Sequence variants of a nanobody designed against UPF0102 protein TPSD3_11435

Target, UPF0102 protein TPSD3_11435 from Gammaproteobacteria: MPSSASQQQLGRWAEDTARRHLCAQGLTWLCSNYRCRFGEIDLIMQQGEVIVLVEVRYRKNTHYGGAAVSIDARKQQRLLHTASHYLQHHPELADCTCRFDAVLLEGDLHSPQLDWVIDAFQAS

Starting nanobody, numbered sequentially along the chain: QVQLVESGGGSVQAGGSLRLSCAASGSISSIRLVGWFRQAPGKEREGVAALNTRRGIPYYANSVKGRFTVSLDNAKNTVYLQMNSLKPEDTALYYCAAALMPFSIWLSALIYDYWGQGTQVTVSA

In silico complex, binder last:
Amino acid sequence: MPSSASQQQLGRWAEDTARRHLCAQGLTWLCSNYRCRFGEIDLIMQQGEVIVLVEVRYRKNTHYGGAAVSIDARKQQRLLHTASHYLQHHPELADCTCRFDAVLLEGDLHSPQLDWVIDAFQAS
Amino acid sequence: QVQLVESGGGSVQAGGSLRLSCAASGSISSIRLVGWFRQAPGKEREGVAALNTRRGIPYYANSVKGRFTVSLDNAKNTVYLQMNSLKPEDTALYYCAAALMPFSIWLSALIYDYWGQGTQVTVSA
């Protein structure tokens, strides 16, 4: 059984890996692990006039059949409230549109498969 | 606070047109997105169209693309839904909704902070 510290290290690695990938794709990093009383957002990025809110997940085993990121209504509500809180504190971003993406990392930590899902909420 | 009042509903025959209005009042400068939703009896409410009010960017459900047009009259603080080539399956209670944040997930009712009371549209065969 992996320890709590091992799970935290994997989570931080996954978020950093996702951030670096998105930056390489031309997005600008704004914030990691934004937290408020409503919840948290793993990554906040910017692509032009779009604020991209990113959920990052890592799955070690690749036997699972490539399920799309599914975010239930309760999680969506927390993400929406958290995103609103962030934007209220950043009035320079008030004219941007907001989008929710997901990054799924799978397989070996040294060469993970990365799947970037744009507009992940609309899949359900 | 924001108040939304729909109007313009009614009965038409298939192939006809109606224009719905969503008049906004109150703290309207904070509105970033106006959406139109509809609900037929026994069905789930569904998103129809939306407009990003600052950028003028419209969004449409596939079932209405090419037939419906959303627009804004800033002077009257009113968003319109022009419905052309109406079909019996467009029969529903139509609601407008306003969001303070311009999230791209315009189909999700969860992003809308204010809702109107609805206006009935009935399309006969």

All structures and binding effects described here were computed, and none was measured.

(1) The swap I111F weakened the modelled interaction, and the starting design remained the parent sequence. Ile111, in the nanobody's CDR3 loop, had rested against Leu80 on a target helix. With phenylalanine there, the complex could not be modelled reliably, so its contacts are unknown. The larger, flat ring may have fitted poorly in the space beside the target's leucine.

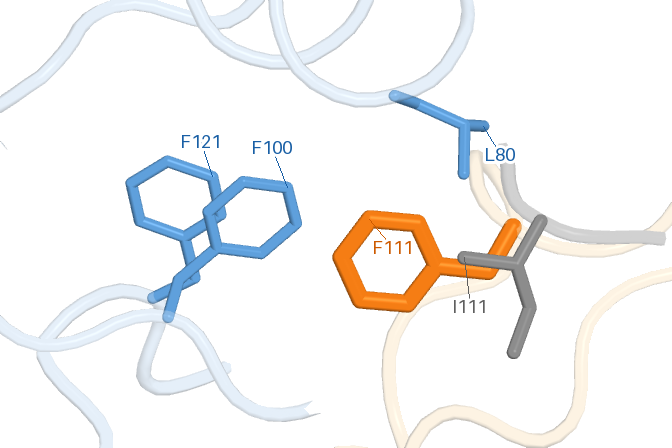
The I111F swap near target Leu80, Phe100 and Phe121, with the old side chain in gray, the new one in orange and target residues in blue. In every panel, a dashed line is a polar contact in that particular model; the text counts only contacts that most of the models share.

(2) F103Q was predicted to diminish binding and was not kept. Phe103 of CDR3 had occupied a largely nonpolar site formed by the target's helical Leu80 and Ala83 and its strand residues Cys98 and Phe100. The variant gave no dependable binding geometry. A flexible side chain ending in a polar amide was probably a poor substitute for an aromatic ring between these two structural elements.

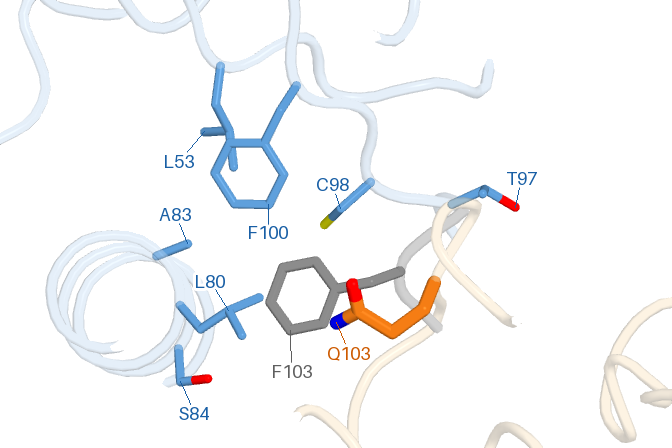
F103Q, laid onto the earlier design's pose, with target Leu80, Ala83, Cys98 and Phe100.

(3) With I111T, predicted affinity fell, leaving the parent sequence unchanged. The placement of this variant on the target was uncertain. Threonine keeps the branched shape of isoleucine but is shorter and carries a hydroxyl, so it would offer less nonpolar surface to the target's Leu80. Together with variant 1, this suggested that both size and hydrophobicity mattered at nanobody position 111.

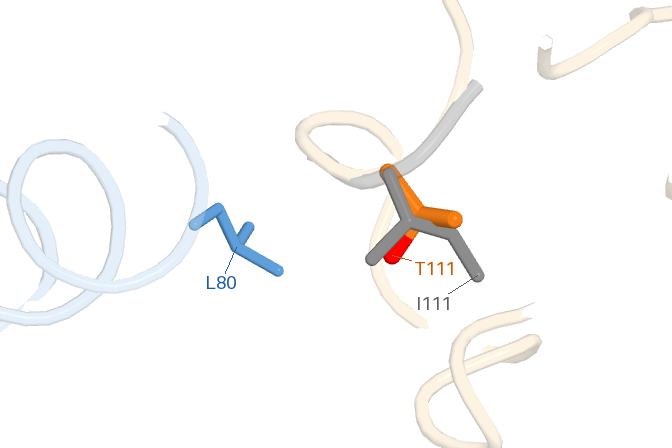
The I111T swap beside target Leu80.

(4) The I105M variant outperformed the starting design in silico and became the parent sequence. Ile105 of CDR3 had lain against the target's Phe100 and Phe121, and methionine touched the same rings. The gain therefore came without a new partner for this residue. An unbranched, flexible chain with a polarizable sulfur may have adapted more closely to the aromatic surfaces.

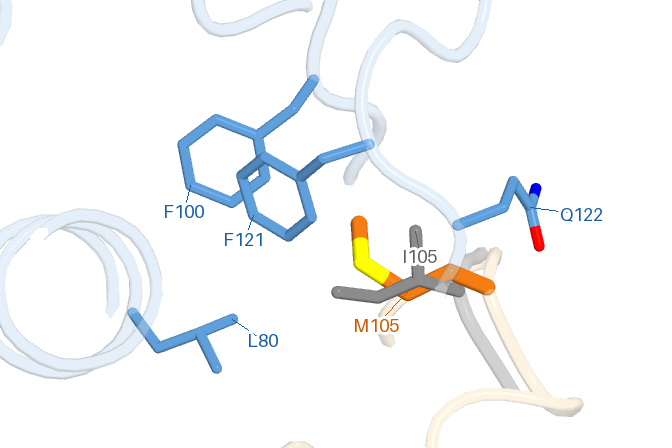
The I105M swap with target Leu80, Phe100, Phe121 and Gln122.

(5) Combining R55S, F103L and L110Y lowered predicted affinity sharply, and all three were discarded. In the parent sequence, Arg55 of CDR2 formed a salt bridge with the target's Glu49, Phe103 filled the site between helix and strand, and Leu110 of CDR3 met the target's Gln76 and Gln77. No trustworthy model of the new complex emerged. Removing a charge, replacing a ring with a smaller group and enlarging a helix contact could each have done harm, and their effects could not be separated.

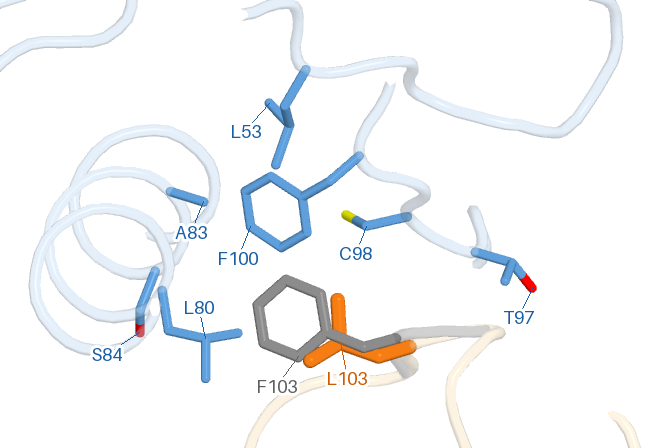
The F103L swap among target Leu80, Ala83, Cys98 and Phe100.

(6) M105P made the modelled interaction much weaker, so methionine was retained. Met105 had reached the target's Phe100 and Phe121, whereas the proline variant did not settle into a clear binding position. Proline has little reach, restricts backbone rotation and lacks an amide hydrogen. It may thus have both given up the aromatic contacts and distorted this stretch of CDR3.

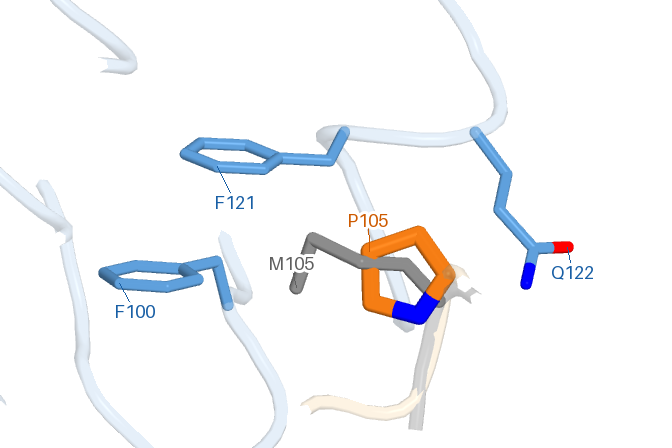
The M105P swap near target Phe100, Phe121 and Gln122.

(7) Predicted affinity was lower for R55I, which was not carried forward. The nanobody's Arg55 had lain against Glu49 in a target loop and paired with its negative charge. Isoleucine lost that interaction and only grazed the target's Asp95 and Thr97. This acidic part of the surface appeared to suit a long, positively charged side chain better than a short hydrocarbon.

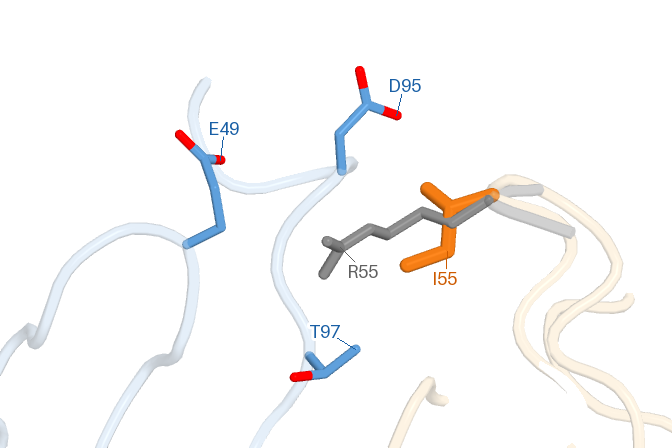
The R55I swap with target Glu49, Asp95 and Thr97.

(8) M101Q left predicted affinity essentially unchanged, and the parent sequence was kept. Met101 of CDR3 had contacted Ser84 and Leu87 on the target helix, and glutamine did likewise. Elsewhere, the nanobody's Ser104 gained a hydrogen bond to the target's Asp119, without evident benefit. The similar lengths of methionine and glutamine may explain why the exchange was tolerated despite the added polarity.

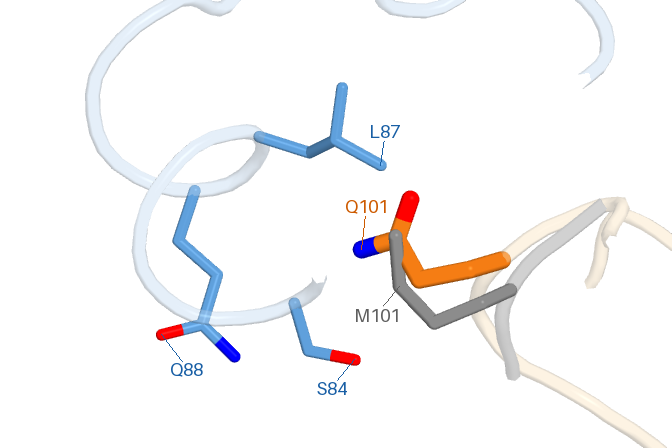
The M101Q swap beside target Ser84, Leu87 and Gln88.

(9) The S104T variant performed about as well as the parent sequence in silico and did not replace it. Ser104 of CDR3 had been hydrogen-bonded to the backbone of the target's Cys98, in part through its own backbone. Threonine preserved this arrangement and added hydrogen bonds to the target's Asp119 and Gln122. These brought no clear advantage, perhaps because polar groups that bond to each other must first give up bonds to water.

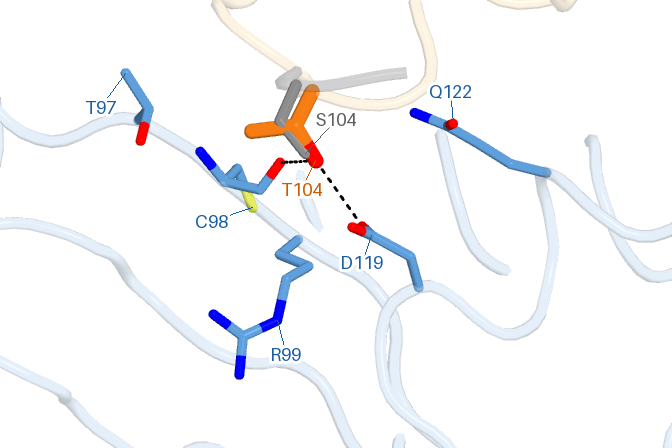
The S104T swap with target Cys98, Arg99, Asp119 and Gln122.

(10) Together, F103L, S104V and I111V were predicted to diminish binding greatly, and none was adopted. The original residues had supplied the ring beside the target's Phe100, the hydrogen bonds to its Cys98 and a contact with its Leu80. The variant's binding geometry was too uncertain to interpret. The swaps reduced nonpolar bulk at positions 103 and 111 and removed the hydroxyl at 104. Although F103L had also appeared in variant 5, it was never tested alone and could not be singled out.

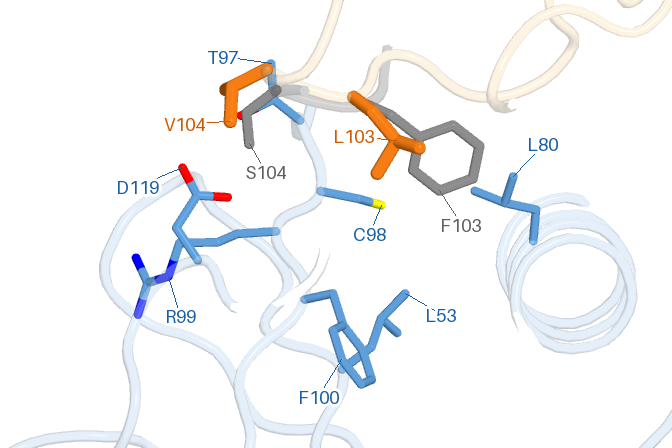
The F103L and S104V swaps near target Leu80, Cys98, Arg99 and Phe100.

(11) With M101Y, predicted affinity rose substantially, and this variant became the parent sequence. Tyrosine maintained the contacts that methionine had made with the target's Ser84 and Leu87 and extended to Ala94. Arg32 of the nanobody's CDR1 also came into play, lying against the target's Ala94, hydrogen-bonding to its backbone and forming a salt bridge with Asp95. Meanwhile, the nanobody's Ser104 lost a hydrogen bond to the backbone of target Cys98, although their main chains stayed paired. The broad ring probably covered more of the helical surface than methionine or glutamine could, and may have helped position Arg32.

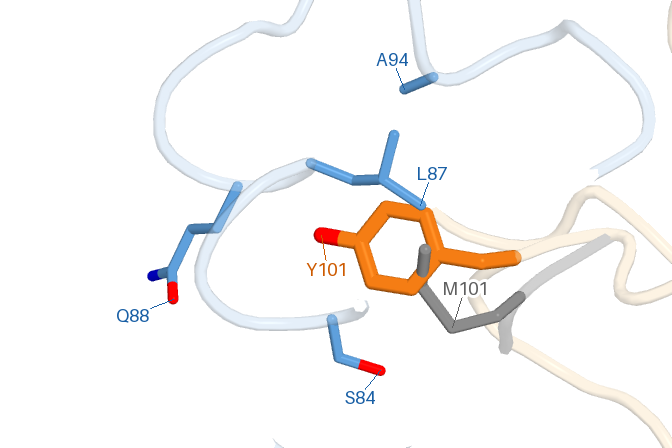
The M101Y swap with target Ser84, Leu87, Gln88 and Ala94.

(12) A variant carrying Y101Q, M105R and L107I underperformed by a wide margin in silico and was set aside. Gln101 still met the target's Ser84 and Leu87 but fell short of Ala94. Arg105 gave up methionine's contacts with target Leu80 and Phe100, lying instead along Asp119, Phe121 and Gln122 and hydrogen-bonding to the Phe121 backbone. Ile107 brushed the target's Ser124, whereas Leu107 had made no consistent contact. The nanobody's Arg32 also lost its packing on Ala94 and its salt bridge to Asp95, and its Arg54 no longer rested against Asp95. Given variants 8 and 11, removing the tyrosine probably explained part of the decline, and a charge beside the target's nonpolar patch may have added to it.

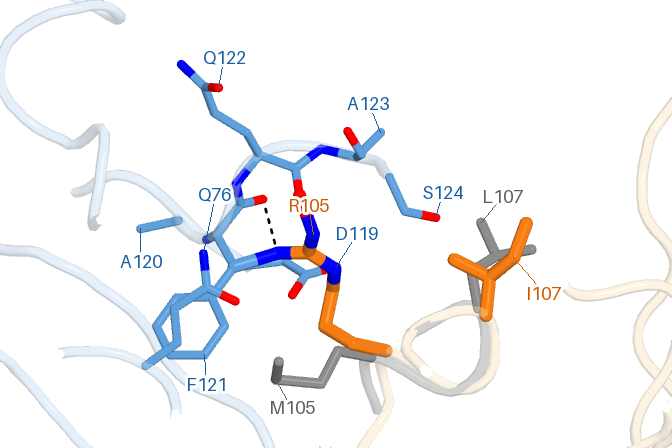
The M105R and L107I swaps near target Asp119, Phe121, Gln122 and Ser124.

(13) The modelled interaction became far weaker with S104P, L110Y and I111T, so the parent sequence stood. Ser104 had paired with the backbone of target Cys98, touched Arg99 and hydrogen-bonded to Asp119 and Gln122, while the nanobody's Leu110 and Ile111 met target Gln77 and Leu80, respectively. The variant could not be placed with confidence. Proline cannot donate a backbone hydrogen bond and might have disrupted pairing with the target strand. I111T had already been unfavorable alone, however, and the contribution of each swap remained unresolved.

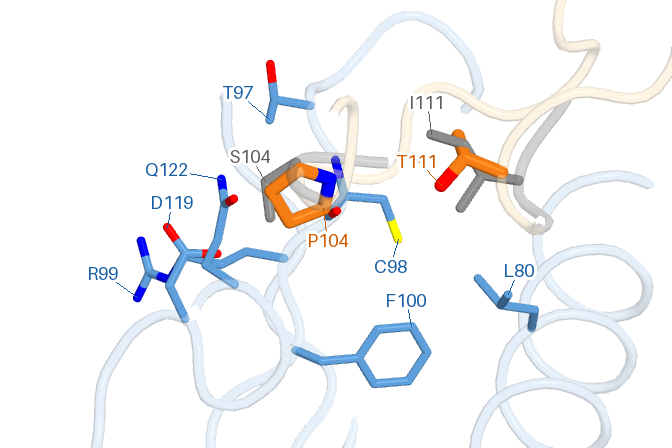
S104P and I111T, laid onto the earlier design's pose, with target Leu80, Cys98, Arg99 and Asp119.

(14) Y59F, F103Y and L110G together produced a large fall in predicted affinity and were not retained. Tyr103 kept phenylalanine's contacts with the target's Leu80, Ala83, Cys98 and Phe100, reached Leu87, and hydrogen-bonded to the side chain and backbone of Ser84. In CDR2, Phe59 lost the faint contact of Tyr59 with target Thr97, and in CDR3, Gly110 lost the contact of Leu110 with target Gln77. These small losses did not readily account for so large a decline. Glycine may additionally have loosened the loop, but no swap was isolated.

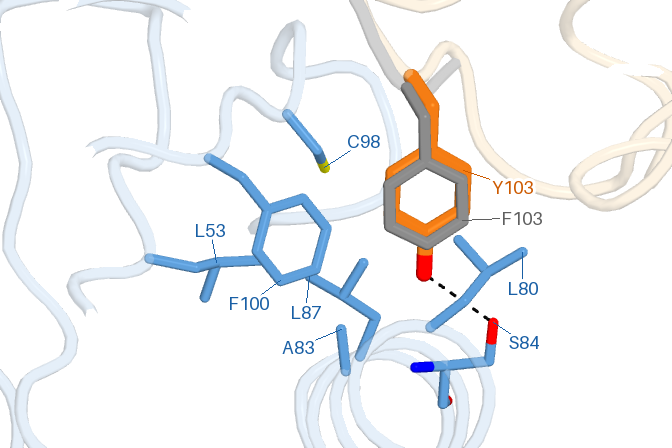
The F103Y swap with target Leu80, Ala83, Ser84, Leu87, Cys98 and Phe100.

(15) S104M had little effect on predicted binding, and serine stayed in the parent sequence. Methionine lost the hydrogen bonds to the target's Asp119 and Gln122 but lay along Thr97 and Arg99 and preserved the backbone pairing with Cys98. Since serine, threonine and methionine gave similar results, the shared main-chain bond seemed more important than any particular side chain at nanobody position 104.

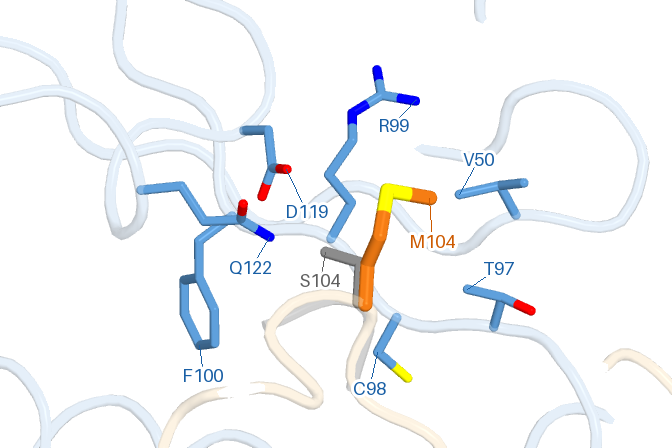
The S104M swap near target Thr97, Cys98, Arg99, Asp119 and Gln122.

(16) The combination of I57T, P102A and F103Y was predicted to boost binding, and all three were carried forward. Position 57 in CDR2 made no lasting target contact with either side chain, and Ala102 in CDR3 kept the backbone hydrogen bond that proline had made to target Cys98. Tyr103 retained the nonpolar contacts of phenylalanine while adding hydrogen bonds to the backbone of target Leu80 and to both the backbone and side chain of Ser84. The nanobody's Arg54 ceased to pack against target Asp95 but still formed a salt bridge with it. The new hydroxyl offered a plausible explanation for the gain, although its effect could not be separated from those of the other swaps. The result also suggested that variant 14 had suffered from Y59F, L110G or their combination with Tyr103, rather than from the tyrosine alone.

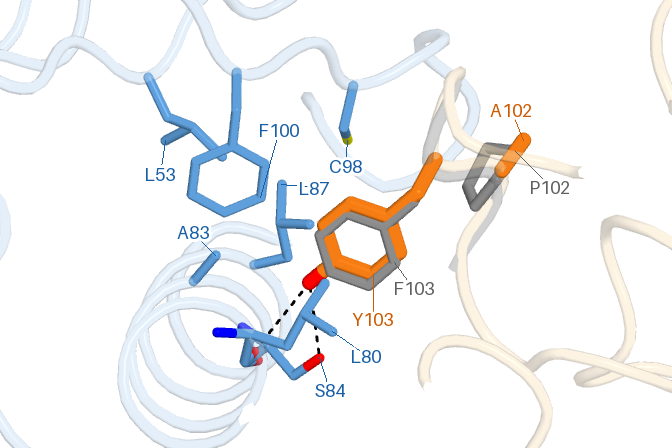
The F103Y and P102A swaps with target Leu80, Ala83, Ser84, Cys98 and Phe100.

Variant 16 was the best design overall. It differed from the start by I57T, M101Y, P102A, F103Y and I105M, had a much higher predicted affinity, and gave a confidently modelled interface.

Final nanobody: QVQLVESGGGSVQAGGSLRLSCAASGSISSIRLVGWFRQAPGKEREGVAALNTRRGTPYYANSVKGRFTVSLDNAKNTVYLQMNSLKPEDTALYYCAAALYAYSMWLSALIYDYWGQGTQVTVSA

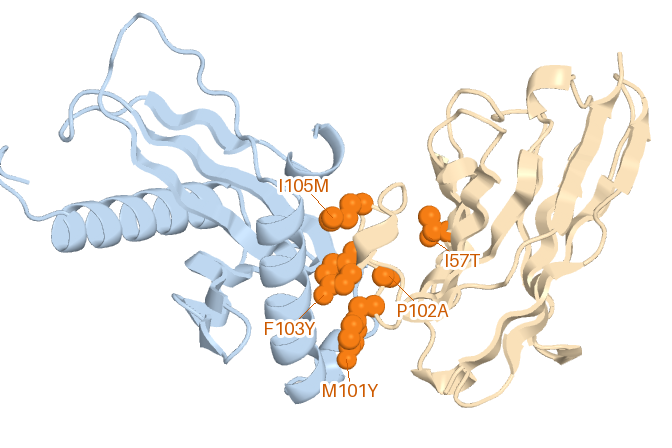
The final complex, with the target in pale blue, the nanobody in pale orange and side chains that differ from the start as orange spheres.

Overall, the predictions favored a CDR3 that paired with the target strand at Cys98 through the backbones of positions 102 and 104 and covered the neighboring nonpolar surface. Position 103 suited an aromatic ring among target Leu80, Ala83, Cys98 and Phe100, possibly with a hydroxyl for Ser84. Tyrosine at 101, spanning target Ser84, Leu87 and Ala94, gave the largest predicted gain from a single swap. Methionine was preferred at 105, beside target Phe121, and isoleucine at 111, against Leu80, while position 104 accepted varied side chains. Arginines at 32 and 54 complemented the target's Asp95, and the one at 55 paired with Glu49.

The predictions argued against glutamine at 103, proline at 105, phenylalanine or threonine at 111, and replacing the charge at 55 with a nonpolar group. Leucine at 103, proline or valine at 104, arginine at 105, and replacements for Leu110, which lay against target Ala73 and Gln77 in the final model, appeared only in unfavorable combinations, so the evidence against each was less direct.